The starting design is a 68-residue minibinder that lays two helices against a DUF6884 domain-containing protein from Catenulisporales.

Target sequence: MATSTAASIILVGDGTAQLSEPVAARDLYVSPLFASRRAQAEESGVPWFVVSGRWGLIDPDEVIAPYSFSFTQQSVNYRRAWGRFVAEQLCLVASVGRDTVVEINAGGAYAAALVNPIQYLGAQVRRATVDANGAGHEPR

Starting sequence: MRRKKLEKWLRLFRRALRILERELGGNPEDERRFLASFRDWFELRLEADGFSEEDIEEFIREFEEELR

Predicted starting complex, target first:
């Protein structure tokens, strides 16, 4: 019917550039790419969460210590398990159903792990189009 | 009230264990890393939901017993 679907929930990928002390997750990641994705999510007015290979789904107000974790270095099976786990976390903290549109604003490895498990919950999944290798403009 | 909240969290943990077995079975390093992250996440969420340190310790022991 309508071709435009507004997001109901936004997932924002974490980043490796982090402050050096525990802070709320929204403030922990300091790359220009994260800052842009955070700003977009906050302007939307809908609930948003960080996704992290280390933690899964993180509430933006949760205090998190800086950490190191490489999601892309994990096995395919690990990344698949992670995606299913994040979908379970999402169901616990949000209402997810056929009217839900989840926007994934994260790198390609995160998005690839999340699409199928979130669609299995019945939600629509939308992700930003991958562009060139520009860090500040790449939704990956 | 707290017991009902705990049941929701325990169901999530049991689903996570099934995911671990199905997807990560036979790879001990992946299993350990996933379980460690999952346990840490569980503690964080229990604190956020207002559970006491005593409740959290009890729940962690139950979780660790299910891993055996």
């Amino acid at each position: 019917m309508a071709t435009s679907t507004a997001a109901s929930i936004i997932l924002v990928g974490d980043g490796t550039a982090q402050l050096s002390e525990p802070v709320a997750a929204r403030d922990l990641y300091v790359s220009p790419l994260f800052a842009s994705r955070r700003a977009q999510a906050e302007e939307s007015g809908v609930p948003w969460f960080v996704v992290s290979g280390r933690w899964g789904l993180i509430d933006p107000d949760e205090v998190i210590a800086p950490y190191s974790f490489s999601f892309t270095q994990q096995s395919v099976n690990y990344r698949r398990a992670w995606g299913r786990f994040v979908a379970e976390q999402l169901c616990l903290v949000a209402s997810v159903g056929r009217d839900t549109v989840v926007e994934i604003n994260a790198g390609g490895a995160y998005a690839a792990a999340l699409v199928n498990p979130i669609q299995y919950l019945g939600a629509q999944v939308r992700r930003a189009t991958v562009d060139a290798n520009g860090a500040g403009h790449e939704p990956r | 009230m707290r017991r009902k909240k705990l049941e929701k969290w325990l169901r999530l943990f049991r689903r996570a264990l099934r995911i671990l077995e199905r997807e990560l079975g036979g790879n001990p390093e992946d299993e350990r890393r996933f379980l460690a992250s999952f346990r840490d996440w569980f503690e964080l969420r229990l604190e956020a939901d207002g559970f006491s340190e005593e409740d959290i310790e009890e729940f962690i022991r139950e979780f660790e017993e299910e891993l055996r």

Binder helix 1 follows the target helix that carries N77 through L92, covering target A81 and L92 and forming salt bridges with target R80 and E88. Helix 2 covers the target's aromatic W55, Y78 and F85, and reaches its loop residues R54, E62, Q74 and S75. All structures and binding outcomes here are computed, not measured. Each mutant is compared with the parent sequence, the best design up to that point.

## Mutant 1: D30Y+S37Y

On helix 2, D30 hydrogen-bonds to target S75 and rests against Y78, while S37 hydrogen-bonds to the backbone of target R54. Changing both to tyrosine is predicted to destabilize the complex. No reliable binding mode emerges. Large rings may not fit these small polar sites, though neither mutation can be blamed alone.

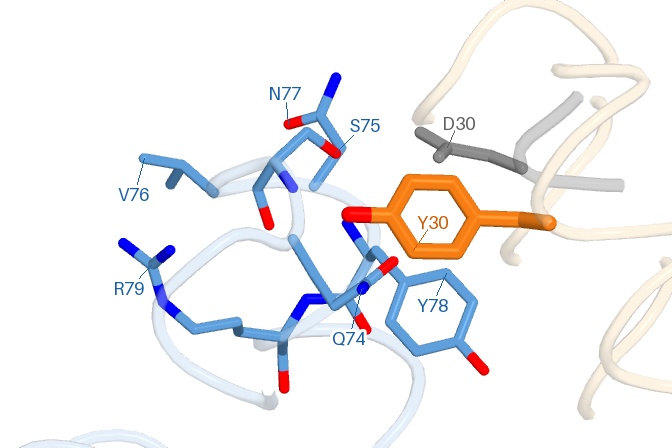
D30Y overlaid on the parent's pose near target S75 and Y78, with the old side chain gray, the new one orange and target residues blue. The close-ups each come from a single predicted structure, whose polar contacts are dashed; the text follows the consensus of the predictions, so the two can differ.

## Mutant 2: I19E

I19, on helix 1, sits against target A81 and R84. With glutamate here, predicted binding is about the same, and the parent sequence stays. The binder adopts a different pose in which E19 has no lasting target contact, so the tie does not show that the original site accepts a charge.

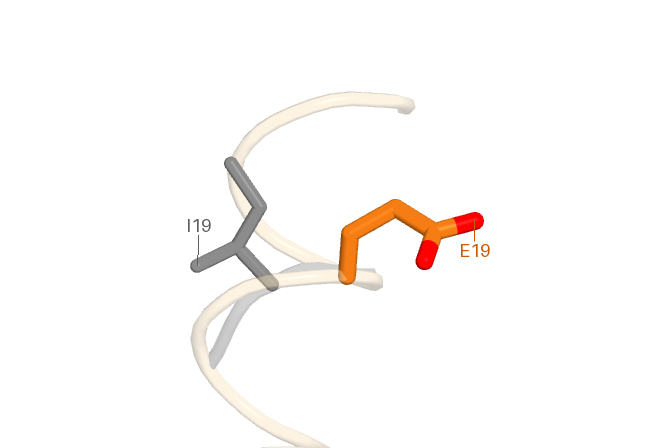
I19E, with the old binder overlaid on the new pose and no target residue near enough to draw.

## Mutant 3: R33F

R33, on helix 2, lies against target F69, Q74 and Y78 and hydrogen-bonds to Q74. The phenylalanine mutant underperforms in silico. Its placement on the target is uncertain. Despite the aromatic neighbors, this site may need arginine's flexibility and polar tip.

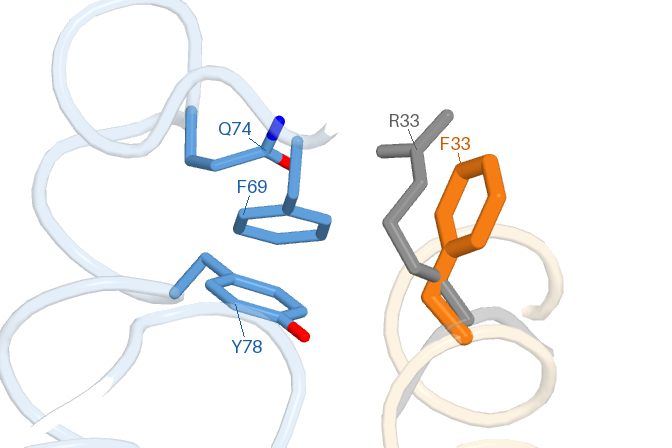
R33F overlaid on the parent's pose, beside target F69, Q74 and Y78.

## Mutant 4: L24F+S37W

L24 of helix 1 contacts target N77, Y78 and A81, and S37 bonds to the backbone of target R54. By the model, this mutant is less likely to bind. It has no dependable pose to inspect, but crowding at either site is plausible. The starting design remains the parent sequence.

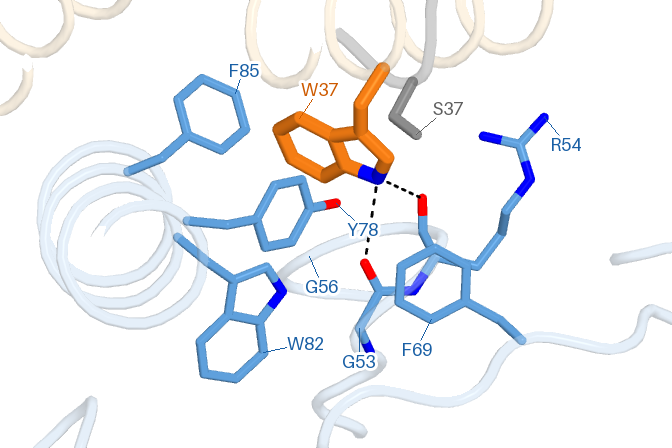
S37W among target residues including R54, F69, Y78 and W82.

## Mutant 5: D30E

D30, the partner of target S75 and Y78, is lengthened by a methylene group and keeps its charge. The mutation is predicted to boost binding and enters the parent sequence. E30 makes the same hydrogen bond and ring contact, so the extra reach may simply improve their geometry.

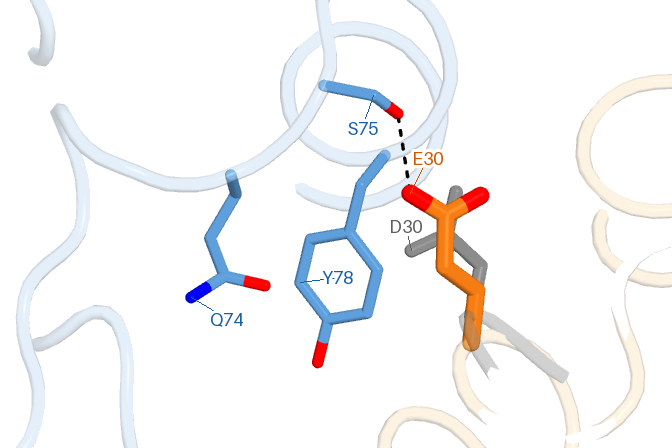
D30E beside target Q74, S75 and Y78.

## Mutant 6: R45K

In the current parent sequence, R45 of helix 2 only grazes target D59, E62 and V93. Lysine performs about equally in silico and is not kept. K45 forms a salt bridge with target E62, whose benefit may be offset by the cost of drawing both charges away from water.

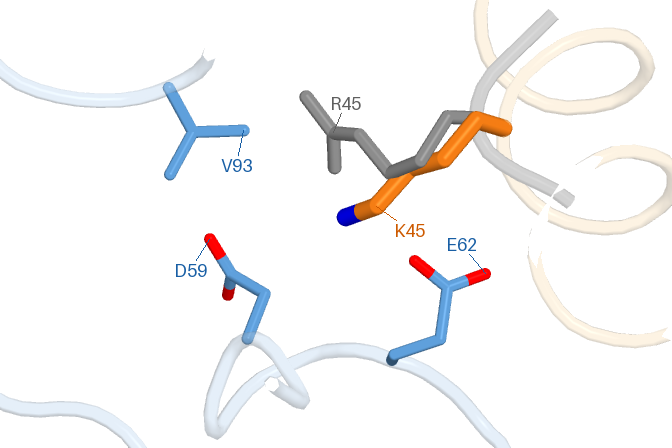
R45K near target D59, E62 and V93.

## Mutant 7: W9F+L44A

W9 on helix 1 touches target L92, and L44 on helix 2 lies against target W55 and E62. Shrinking both is predicted to diminish binding, and the pair is dropped. F9 still reaches target L92, but A44 loses target W55 and only brushes E62. Binder R33 also loses target F69. Reduced hydrophobic cover at position 44 is a likely cause, although W9F may contribute.

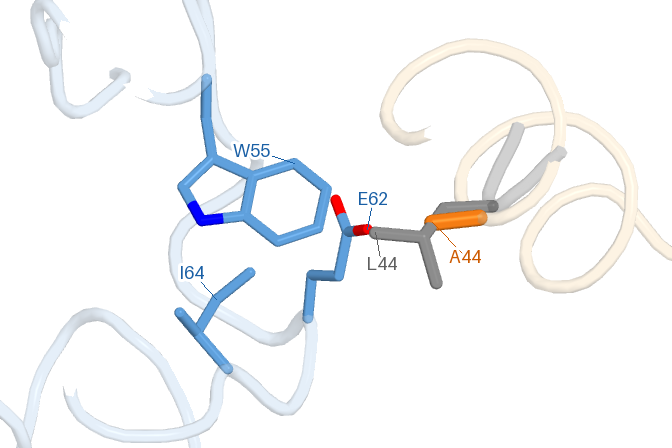
L44A near target W55, E62 and I64.

## Mutant 8: R15K+R22E

Both sites are on helix 1, where R15 forms a salt bridge with target E88 and R22 sits near the like-charged target R84. The pair is predicted to stabilize the complex and is carried forward. K15 preserves the bridge, E22 forms a new one with target R84, and binder E23 gains packing against that arginine. Turning repulsion into attraction is the likeliest explanation, though R22E is not tested alone.

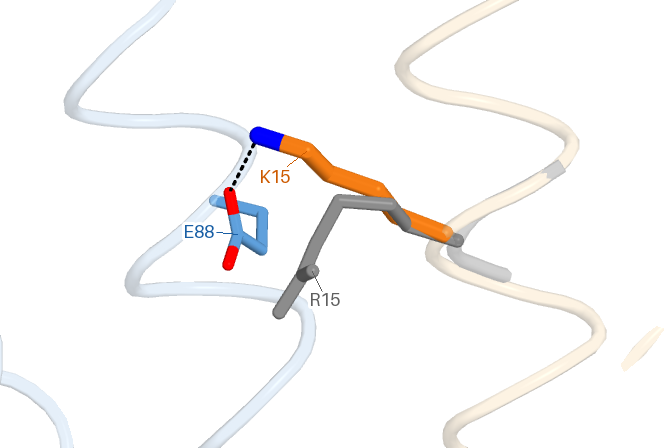
R15K beside target E88.

## Mutant 9: K8M+I19L+R33Y

On helix 1, K8 touches target L92 and I19 touches target A81 and R84. On helix 2, R33 bonds to target Q74 and leans on Y78. The mutant underperforms by a wide margin in silico and is discarded. M8 keeps its contact, L19 trades target A81 for F85, and Y33 meets target F69 and Y78 without the hydrogen bond. Binder F34 gains target W82. The lost bond would fit the R33F result, but the other mutations may share the blame.

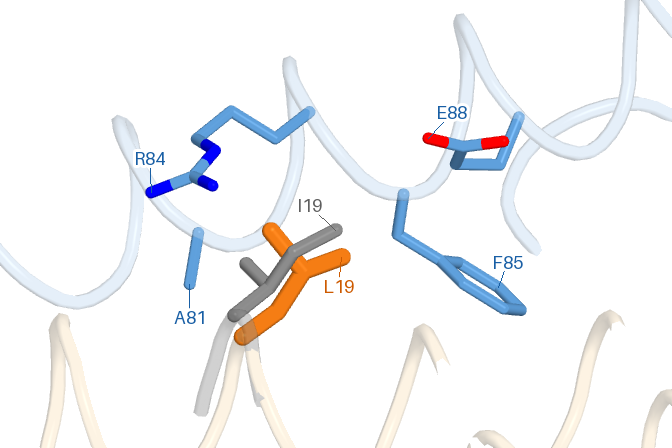
I19L among target A81, R84, F85 and E88.

## Mutant 10: L24F+D40E

L24 nestles against target N77, Y78 and A81, while D40 on helix 2 pairs with target R54 and touches W55. The model finds this mutant far less likely to bind, so the parent sequence stands. Both new residues keep their partners, and binder E23 and W41 gain hydrogen bonds. However, binder E30 and R33 slip off target Y78, and E23 loses packing against target R84. The bulk of F24 may disturb its neighbors, but its effect cannot be separated from that of D40E.

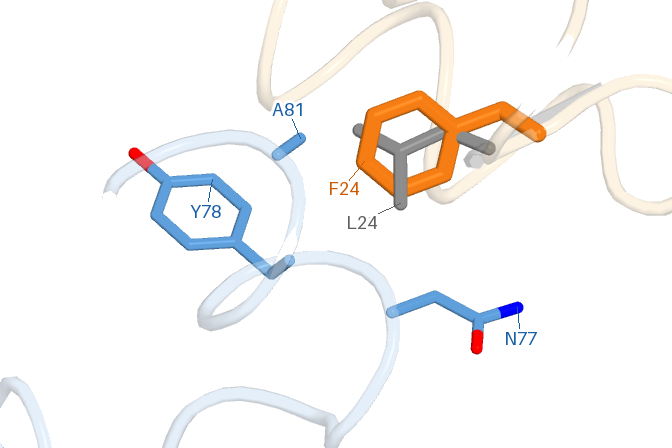
L24F beside target N77, Y78 and A81.

## Mutant 11: F38M

F38, on helix 2, presses against target F85. Methionine is predicted to boost binding greatly and joins the parent sequence. M38 touches the same residue, so the contacts do not explain the gain. A slimmer, flexible side chain may fit this surface better than a rigid ring.

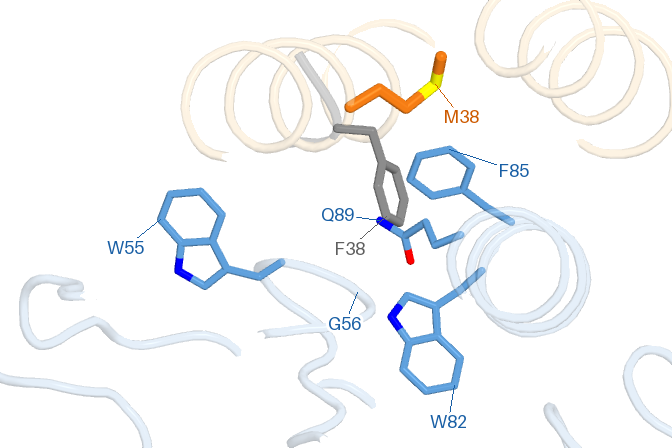
F38M among target W55, G56, W82, F85 and Q89.

## Mutant 12: A48R

A48, on helix 2, scarcely reaches target E62. Arginine leaves predicted binding essentially unchanged and is not adopted. R48 contacts target D59, D61 and E62, forming salt bridges with D59 and E62. As with R45K, extra charge pairing at this acidic loop seems to add little.

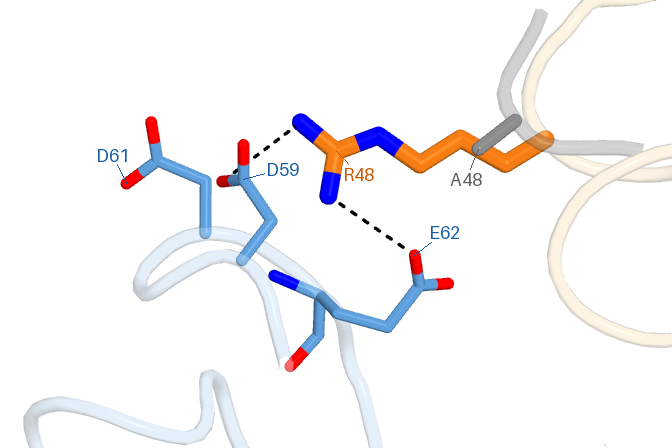
A48R beside target D59, D61 and E62.

## Mutant 13: M38Y

M38, which rests on target F85, becomes aromatic again. Tyrosine is predicted to destabilize the complex, so methionine stays. Y38 still meets target F85, as binder I19 now does, while binder W41 loses target L92. Both rings trail methionine here, which suggests that shape matters more than aromatic pairing.

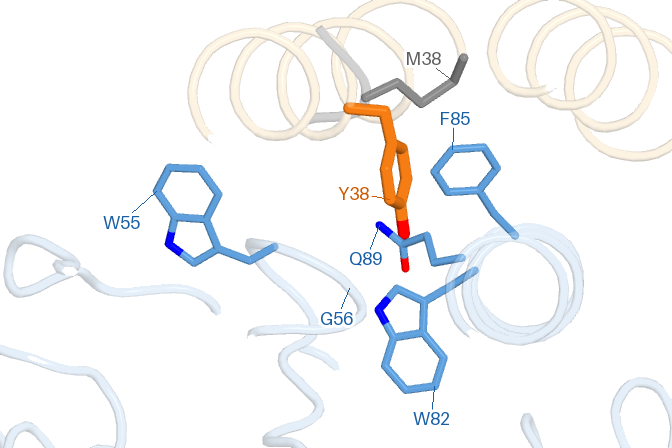
M38Y among target W55, G56, W82, F85 and Q89.

## Mutant 14: E23V

E23, on helix 1, lies along target R80, A81 and R84 and forms salt bridges with both arginines. The valine mutant is less likely to bind, by the model, and is set aside. V23 touches target N77, R80 and A81, and binder W41 loses its packing against target W55. Nonpolar contact probably cannot replace the lost charge pairing.

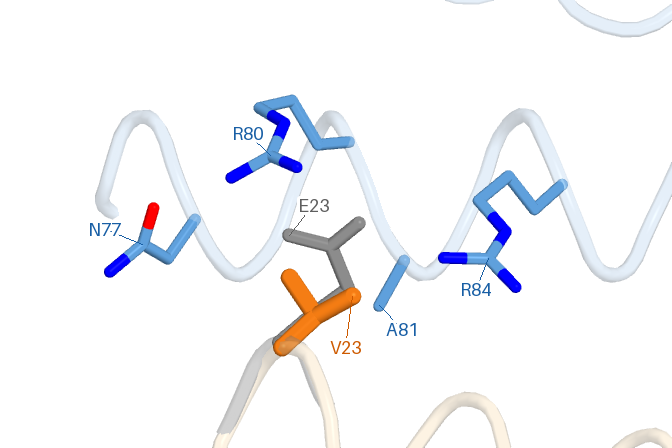
E23V beside target N77, R80, A81 and R84.

## Mutant 15: F13M+A36G+S37N

F13 on helix 1 and A36 on helix 2 have no consistent target contact, while S37 bonds to the backbone of target R54. The mutant outperforms the parent sequence in silico and replaces it. N37 keeps that bond, packs against target R54, and adds hydrogen bonds to R54 and Y78. Binder E30 gains a bond to the backbone of target S75, though binder L12 and W41 lose target F85 and L92, respectively. M13 and G36 still do not engage the target, making N37 the likeliest contributor, although indirect effects remain possible.

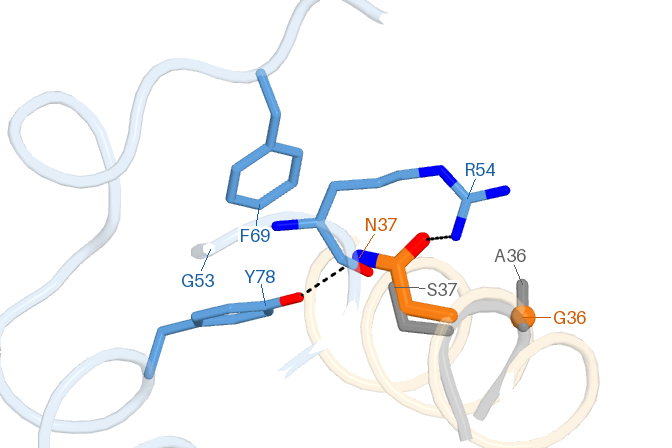
S37N and A36G near target G53, R54, F69 and Y78.

## Mutant 16: F34L

F34, on helix 2, sits among target Y78, A81, W82 and F85. With leucine, the model rates binding about as likely, and the parent sequence is retained. L34 reaches only target Y78 and A81. Binder L12 regains target F85 and binder K15 packs against target E88, which may compensate.

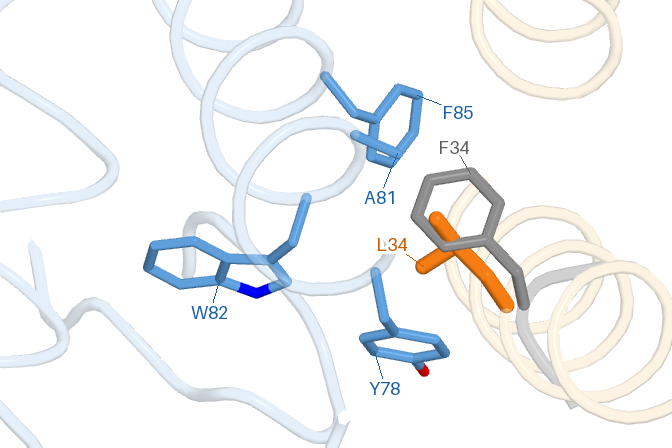
F34L among target Y78, A81, W82 and F85.

## Final design and what the predictions favor

The best design is mutant 15, which carries F13M+R15K+R22E+D30E+A36G+S37N+F38M. It far outperforms the starting design in silico, and its interface is predicted with confidence.

Final sequence: MRRKKLEKWLRLMRKALRILEEELGGNPEEERRFLGNMRDWFELRLEADGFSEEDIEEFIREFEEELR

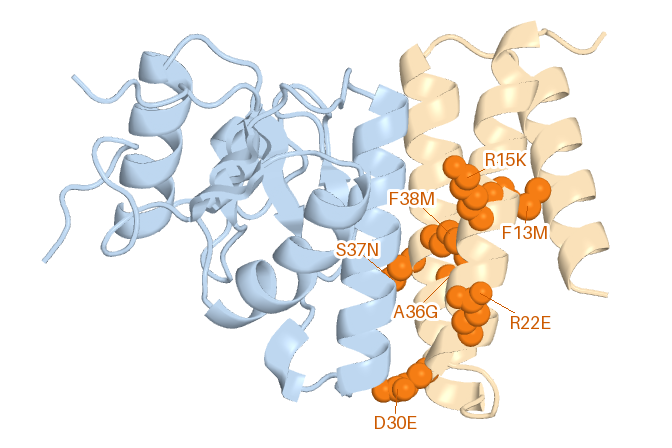
The final complex, with the target pale blue, the binder pale orange and side chains that differ from the start as orange spheres.

On binder helix 1, the predictions favor charges that complement the target helix: glutamates at 22 and 23 facing target R84 and R80, and a positive residue at 15 facing target E88. Nonpolar W9, L12, I19 and L24 supply the surrounding packing.

On helix 2, the clearest preference is for flexible methionine at 38, against target F85. Binder F34, W41 and L44 cover the target's aromatic surface, with leucine tolerated at 34. Toward the target's loops, the predictions favor polar side chains of suitable reach: glutamate at 30 for target S75, arginine at 33 for target Q74, and probably asparagine at 37 for target R54 and Y78.

The predictions argue against aromatic rings at binder positions 33 and 38 and against replacing the acid at 23 with valine. Combined mutations also cast doubt on bulky rings at 24, 30 and 37 and on alanine at 44. Extra salt bridges from 45 or 48 to the target's acidic loop bring no clear predicted gain.